The surface that the binder covers on this target, a BPSL0067 family protein from Pseudomonadota, is made mostly of loops, with a few helical residues among them. It presents many polar side chains, several lysines and some small hydrophobic patches. The binder is a helical minibinder of 93 residues.

Target sequence: MPFVYSAVDSLKNHALVGTGQCAVLVQTYVNVGLTKTWKAGAKVLGNPNIQKGTAIATFVNGKYPTGSQDKHAAFYLKQDANYVYVMDQWAHDKRKPTVSARPLRKKGGMQRDGTYPDASNNAEAFYIIEKE

Starting binder sequence: QRYNFRDDDLFRALARLDERREWREFKEVMQAALRYFARRGDRARPFRLFRRLLRHARRRGDARAVRFYEEQVEAAREGDGEKMQELLMEYTQ

All structures and effects on binding described here are computed, not measured. Each step makes one mutation in the best design so far and is compared with that design.

## Step 1: E82->D

E82->D is worth a look, because it greatly improves predicted binding to the target. The starting design has no reliable placement on the target, so there are no earlier contacts to compare. In the variant, D82 on binder helix 5 hydrogen-bonds to the target's A23 backbone and to Y64, rests against A23 and K71, and forms a salt bridge with K71.

Aspartate has the charge of glutamate but is one methylene shorter, which suggests that this site needs a carboxylate held close to the helix. The mutation is carried forward.

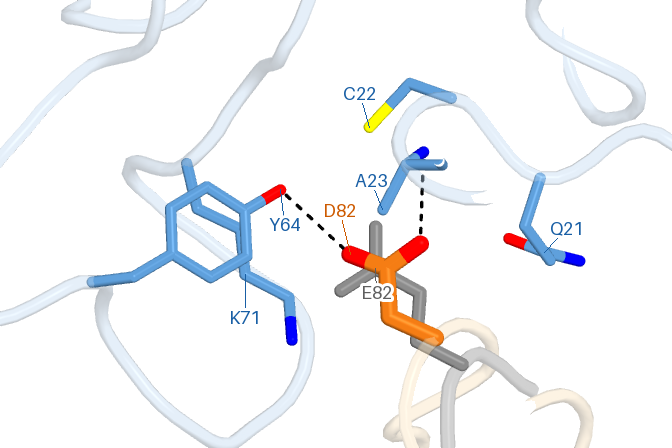
E82->D, with the old side chain in gray, the new one in orange, and target residues Q21, C22, A23, Y64 and K71 in blue. Each close-up shows one of several predicted models, with close polar atoms joined by dashes; the text follows the consensus of the predictions, so the two can differ.

## Step 2: R59->E

Taken on its own, R59->E appears to be binding-neutral in the prediction. Position 59 lies on binder helix 3, and neither arginine nor glutamate makes lasting contact with the target from there. That probably explains why even a charge reversal matters so little. The design keeps R59.

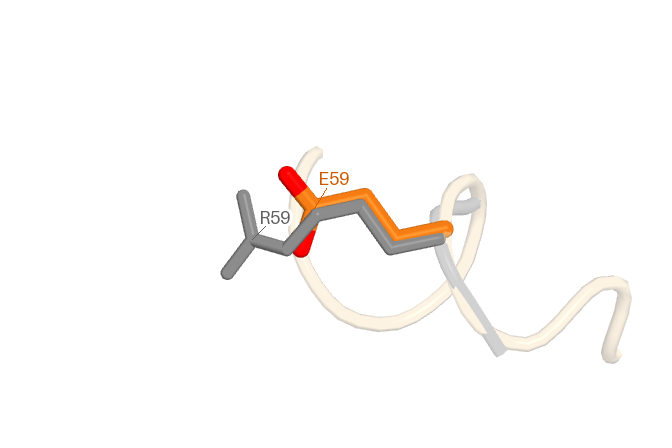
R59->E, with no target residue near enough to be drawn.

## Step 3: R39->E

What R39->E does to predicted binding is weaken it sharply. R39, on binder helix 2, lies against target A91 and hydrogen-bonds to the target backbone at A91, D93, K94 and K96. With glutamate there, the binder no longer settles into a dependable position.

Arginine's guanidinium group can donate hydrogen bonds in several directions, which suits a loop lined with backbone carbonyls. A carboxylate cannot donate to them, so the mutation probably removes an anchor. R39 stays.

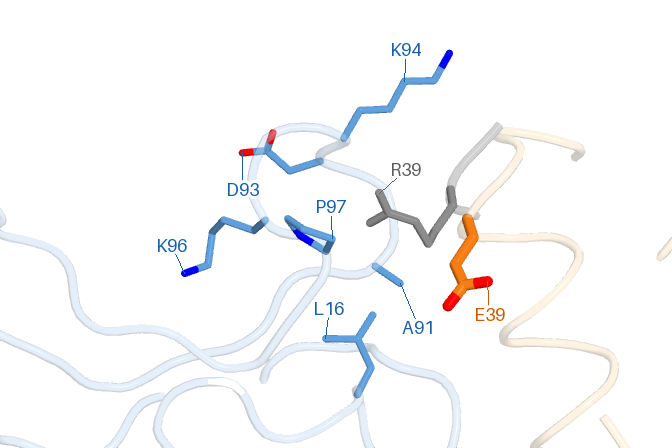
R39->E beside target residues L16, A91, D93, K94, K96 and P97.

## Step 4: R35->S

The R35->S variant's affinity for the target is estimated to be far lower than that of the best design so far. One turn from R39 on binder helix 2, R35 lies along target L16 and T19 and hydrogen-bonds to the backbone of target G18. The serine variant cannot be placed with confidence. Serine is probably too short to supply either the contact surface or the distant hydrogen bond, and R35 is retained.

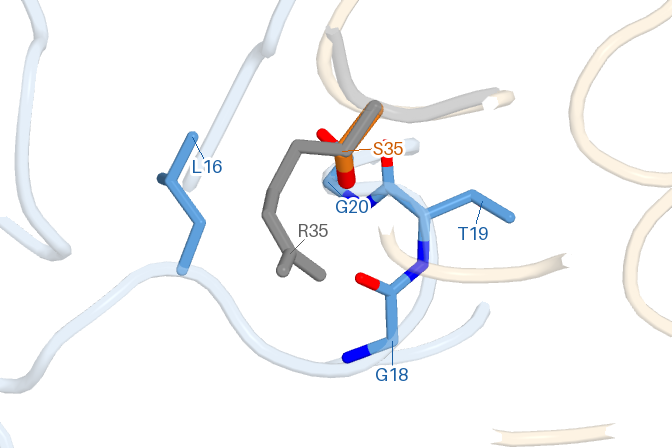
R35->S, laid onto the earlier design's pose, with target residues L16, G18, T19 and G20.

## Step 5: E86->I

The model's output for E86->I is severely impaired binding to the target. E86, on binder helix 5, hydrogen-bonds to target Q27 and T35, including the T35 backbone, and sits against both residues and the target's L34. No trustworthy complex emerges with isoleucine.

Isoleucine could in principle suit the neighboring leucine, but its side chain forms no hydrogen bonds. The polar contacts therefore seem to be the important part of this site. E86 is kept.

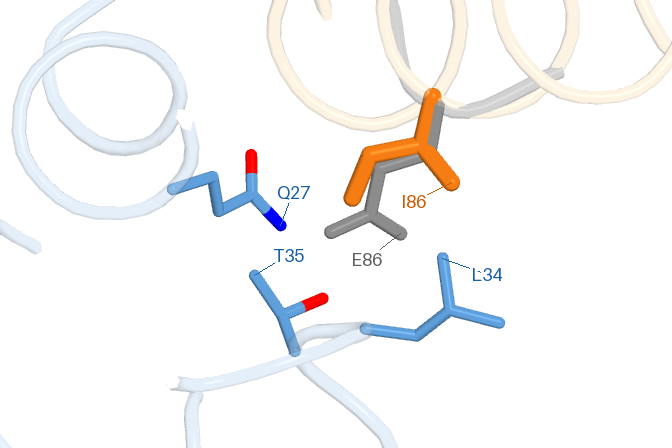
E86->I, superimposed on the earlier design's pose, with target residues Q27, L34 and T35.

## Step 6: E86->F

Variant E86->F behaves in the prediction as a badly compromised binder. Its position on the target is uncertain, as with isoleucine. Phenylalanine offers a larger nonpolar face but has nothing to replace glutamate's hydrogen bonds to target Q27 and T35, so added hydrophobic bulk looks like a poor substitute for them. The mutation is dropped.

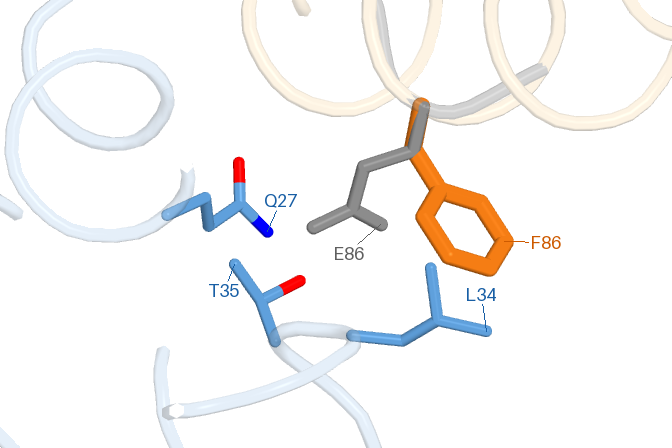
E86->F, laid onto the earlier design's pose, near target residues Q27, L34 and T35.

## Step 7: D80->T

D80->T deserves a look, because it greatly impairs modelled binding to the target. D80 sits in the binder loop just before helix 5. It touches target T66 and G67, hydrogen-bonds to the G67 backbone, and forms a salt bridge with target K71, the lysine that binder D82 also engages.

The threonine variant has no well-defined binding mode. Threonine is small and polar but uncharged, so losing the salt bridge is a plausible cause, although its branched shape may also disturb the loop. D80 remains.

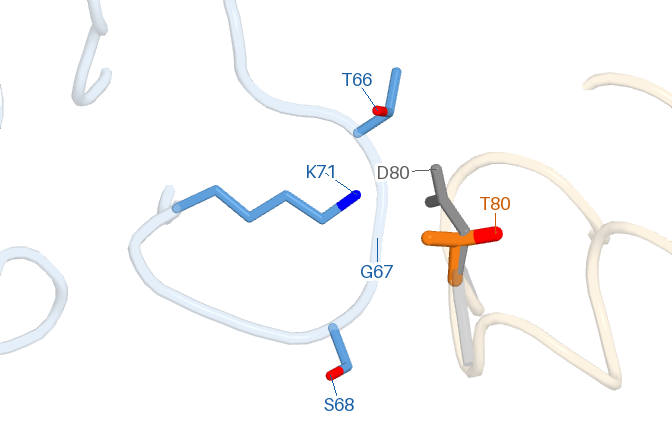
D80->T, overlaid on the earlier design's pose, with target residues T66, G67, S68 and K71.

## Step 8: D80->H

Taken on its own, D80->H appears to strongly disfavor binding in the model. The prediction again fails to settle on a placement. Histidine can form hydrogen bonds, but it is bulkier than aspartate and offers target K71 no negative charge. Together with the threonine result, this points to a need for a compact acid between the target's G67 and K71. The design keeps D80.

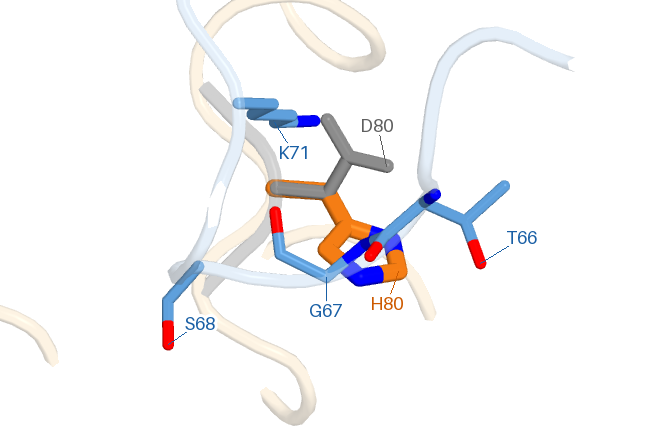
D80->H, laid onto the earlier design's pose, beside target residues T66, G67, S68 and K71.

## Step 9: Q85->S

What Q85->S does to computed binding is strengthen it. Q85, on binder helix 5, hydrogen-bonds to both the side chain and the backbone of target T19, and contacts T19 and V24. Serine still touches T19 and bonds to its side chain, but gives up the backbone bond and the contact with target V24.

The contacts alone do not explain the gain. One possibility is that a short hydroxyl side chain reaches T19 with less crowding and less loss of flexibility than glutamine. S85 is carried forward alongside D82.

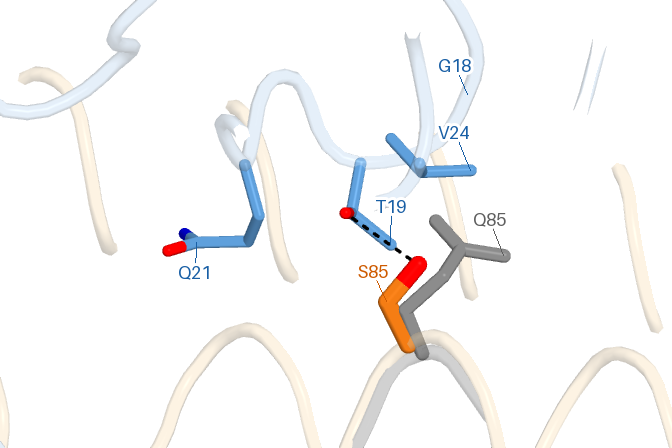
Q85->S with target residues G18, T19, Q21 and V24.

## Step 10: E86->S

The E86->S variant's affinity is estimated to be much lower than that of the best design so far. Serine keeps a hydrogen bond to target Q27 but loses the bonds to T35 and the close fit against the target's L34 and T35. Nearby, binder D82 gains a bond to the target's C22 backbone and loses its salt bridge with K71.

Polarity alone seems insufficient at position 86. Spanning target Q27 and T35 probably takes glutamate's reach and its carboxylate, and E86 stays.

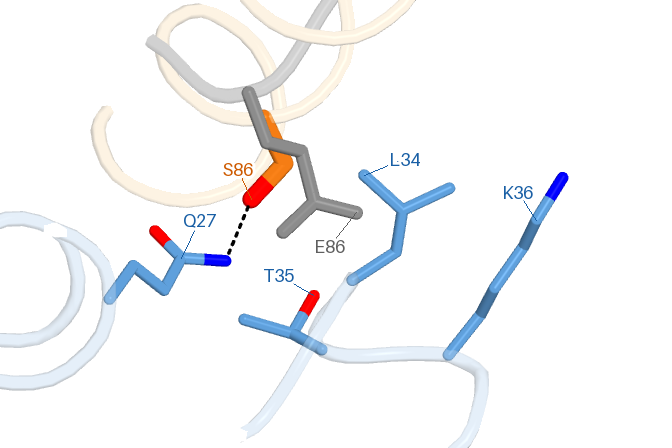
E86->S near target residues Q27, L34, T35 and K36.

## Step 11: Q31->E

For Q31->E, the model returns essentially unaltered binding. Q31, on binder helix 2, rests against target G18 and T19 without hydrogen-bonding to them, while glutamate touches only G18. The two side chains are similar in size and no hydrogen bond is at stake, which may be why the exchange is tolerated. It brings no clear gain, so Q31 is retained.

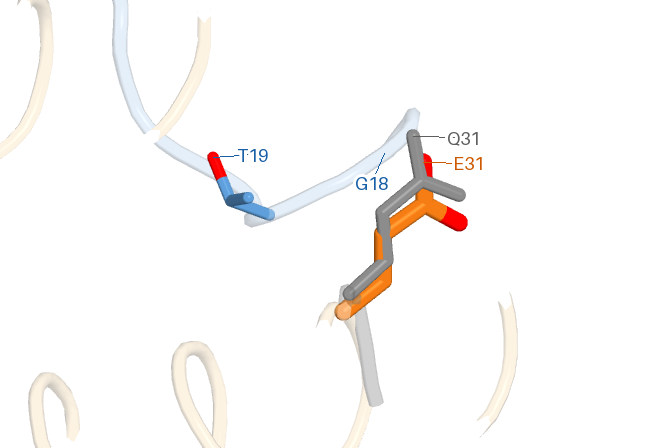
Q31->E beside target residues G18 and T19.

## Step 12: E22->D

Variant E22->D is predicted to behave much like the best design so far. Binder position 22 lies in a loop, and neither acid has a persistent partner on the target. The same shortening matters greatly at binder position 82, which shows how much the effect of a conservative mutation depends on its surroundings. This one is not adopted.

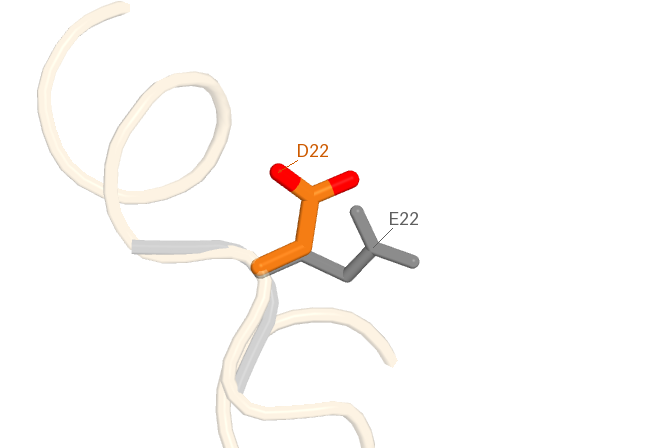
E22->D, with no target residue within drawing range.

## Step 13: A38->R

A38->R merits attention, because it severely impairs predicted binding. A38, on binder helix 2, fits against target H92 and hydrogen-bonds to it through the binder's backbone. Arginine loses these contacts and meets target A91 instead. Binder D80 also loses its hold on target G67 and K71.

New contacts form between binder R39 and target L16, binder D82 and target Q21, and binder E90 and target K36, but they do not compensate. Changes this widespread suggest that the large side chain shifts the whole binder. A38 is kept.

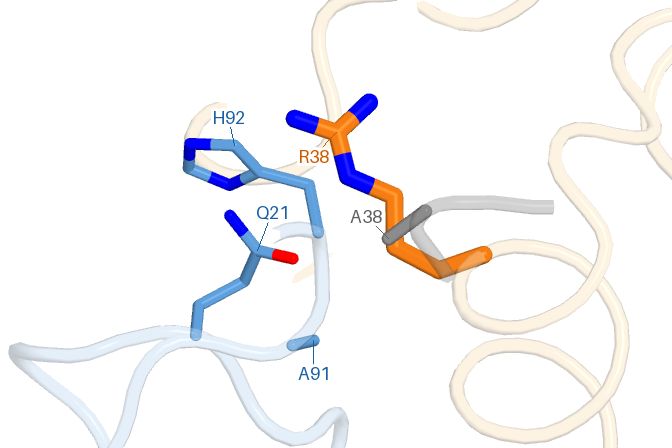
A38->R with target residues Q21, A91 and H92.

## Step 14: D82->A

Taken on its own, D82->A appears to heavily disfavor modelled binding. Alanine gives up aspartate's hydrogen bonds to target A23 and Y64, the salt bridge with K71 and the snug fit against these residues. It makes only a backbone hydrogen bond to target Q21. Binder D80 comes away from target G67, while binder E90 gains a salt bridge with target K36.

With both glutamate and alanine faring much worse, position 82 seems to need aspartate's length and its carboxylate together. D82 stays.

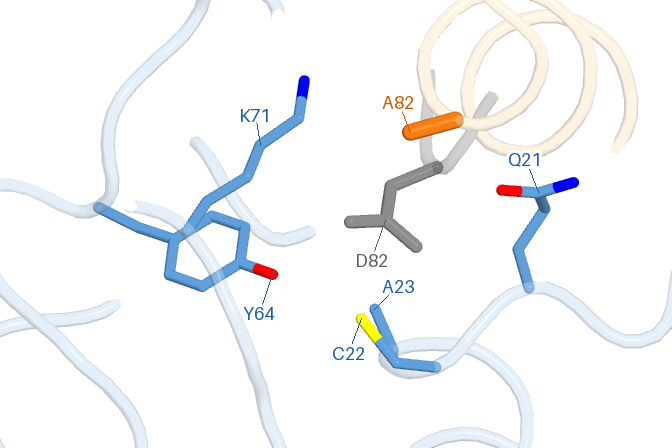
D82->A among target residues Q21, C22, A23, Y64 and K71.

## Step 15: Q31->R

What Q31->R does to predicted binding is weaken it greatly. Arginine touches target G18 and loses T19, just as the tolerated glutamate does, so the contacts do not account for the difference. Arginine's greater length or its positive charge, one turn from binder R35, could be responsible, but that is conjecture. The design keeps Q31.

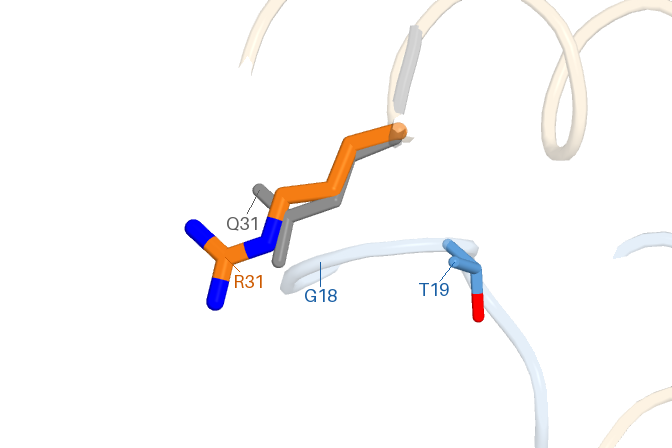
Q31->R next to target residues G18 and T19.

## Step 16: M89->R

The M89->R variant's affinity is estimated to be far below that of the best design so far. M89, on binder helix 5, makes a hydrophobic contact with target V24. With arginine, no convincing bound arrangement is found. Both side chains are long and flexible, so the likely problem is a charged group placed against a nonpolar patch. M89 is retained.

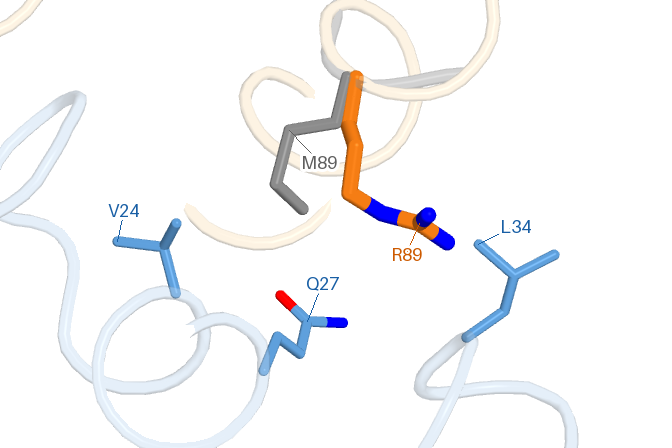
M89->R, superimposed on the earlier design's pose, with target residues V24, Q27 and L34.

## Step 17: G81->K

The model's output for G81->K is impaired binding. G81, at the start of binder helix 5, only grazes target Q21, whereas lysine lies against Q21 and H92. Binder S85 also picks up target Q21, and binder E90 pairs with target K36.

The flanking binder residues lose out, however: D80 parts from target G67, and D82 loses its bond to the target's A23 backbone. Glycine probably leaves the room these aspartates need to seat properly, and it stays.

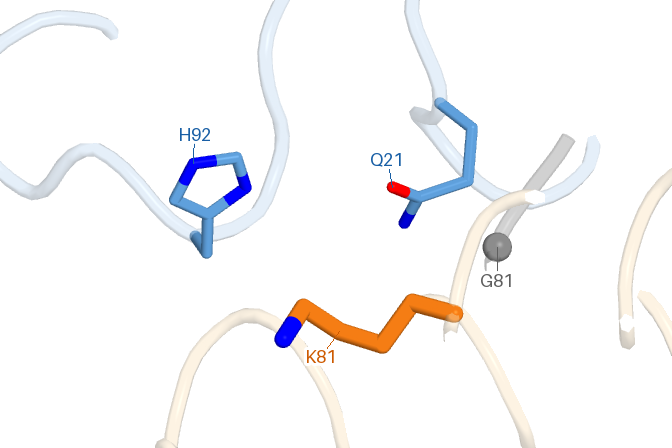
G81->K beside target residues Q21 and H92.

## Step 18: L34->Q

Variant L34->Q behaves in the model as a compromised binder. The binder's L34, on helix 2, contacts target T19, and so does glutamine. The differences lie elsewhere. Binder D82 loses its fit against target A23 and its salt bridge with K71, while binder R39 gains a backbone hydrogen bond to target K94 and binder S85 gains contact with target Q21.

Leucine's nonpolar bulk may help hold the binder in the orientation that suits D82. The mutation is not kept.

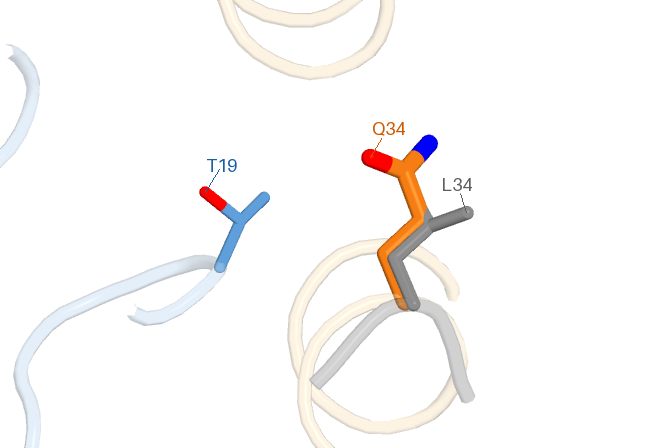
Binder mutation L34->Q with target residue T19.

## Step 19: E86->V

E86->V is worth examining, because it sharply impairs computed binding. Valine cannot reproduce glutamate's hydrogen bonds to target Q27 and T35, and the variant's placement is unreliable. Isoleucine, phenylalanine, serine and valine differ widely in size, yet all fare far worse here, which suggests that the missing carboxylate is the shared cause. E86 remains.

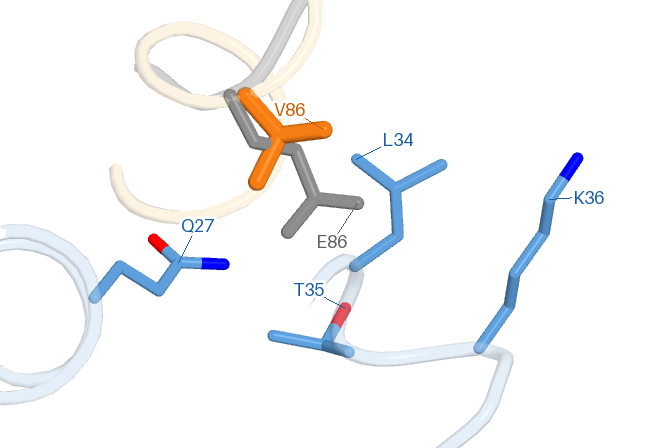
E86->V, laid onto the earlier design's pose, with target residues Q27, L34, T35 and K36.

## The resulting design

The best design overall is E82->D + Q85->S. It has a confidently predicted interface and far better predicted binding than the starting design.

Final binder sequence: QRYNFRDDDLFRALARLDERREWREFKEVMQAALRYFARRGDRARPFRLFRRLLRHARRRGDARAVRFYEEQVEAAREGDGDKMSELLMEYTQ

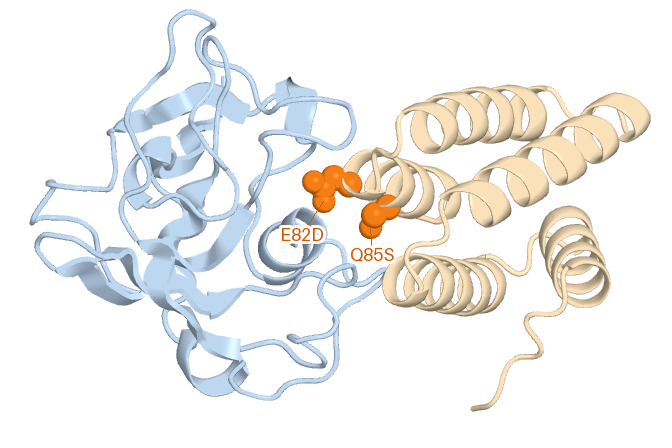
The whole final complex, with the target in pale blue, the binder in pale orange and the side chains that differ from the start as orange spheres.

## What this target wants

The predictions favor precisely placed acids on binder helix 5 and the loop before it. D80 and D82 share the target's K71 while bonding to its backbone, and the longer E86 spans target Q27 and T35. On the same helix, serine is preferred to glutamine at position 85, facing target T19, and nonpolar M89 covers target V24. Binder E90 touches the target's L34 but is untested.

On binder helix 2, the predictions favor arginines at positions 35 and 39, which reach the target backbone at G18 and along the loop from A91 to K96. They also prefer leucine to glutamine at binder position 34. Binder position 31 accepts glutamine or glutamate but not arginine, and the mutations tried away from the interface, at 22 and 59, make little difference.

The changes to avoid are replacing the anchoring acids and arginines, putting a positive charge against target V24, and adding long basic side chains at binder A38 or G81, where small residues seem to allow a close approach. Extra contacts are a poor guide on this surface: the predictions repeatedly disfavor variants that gain them while loosening the hold of binder D80 or D82.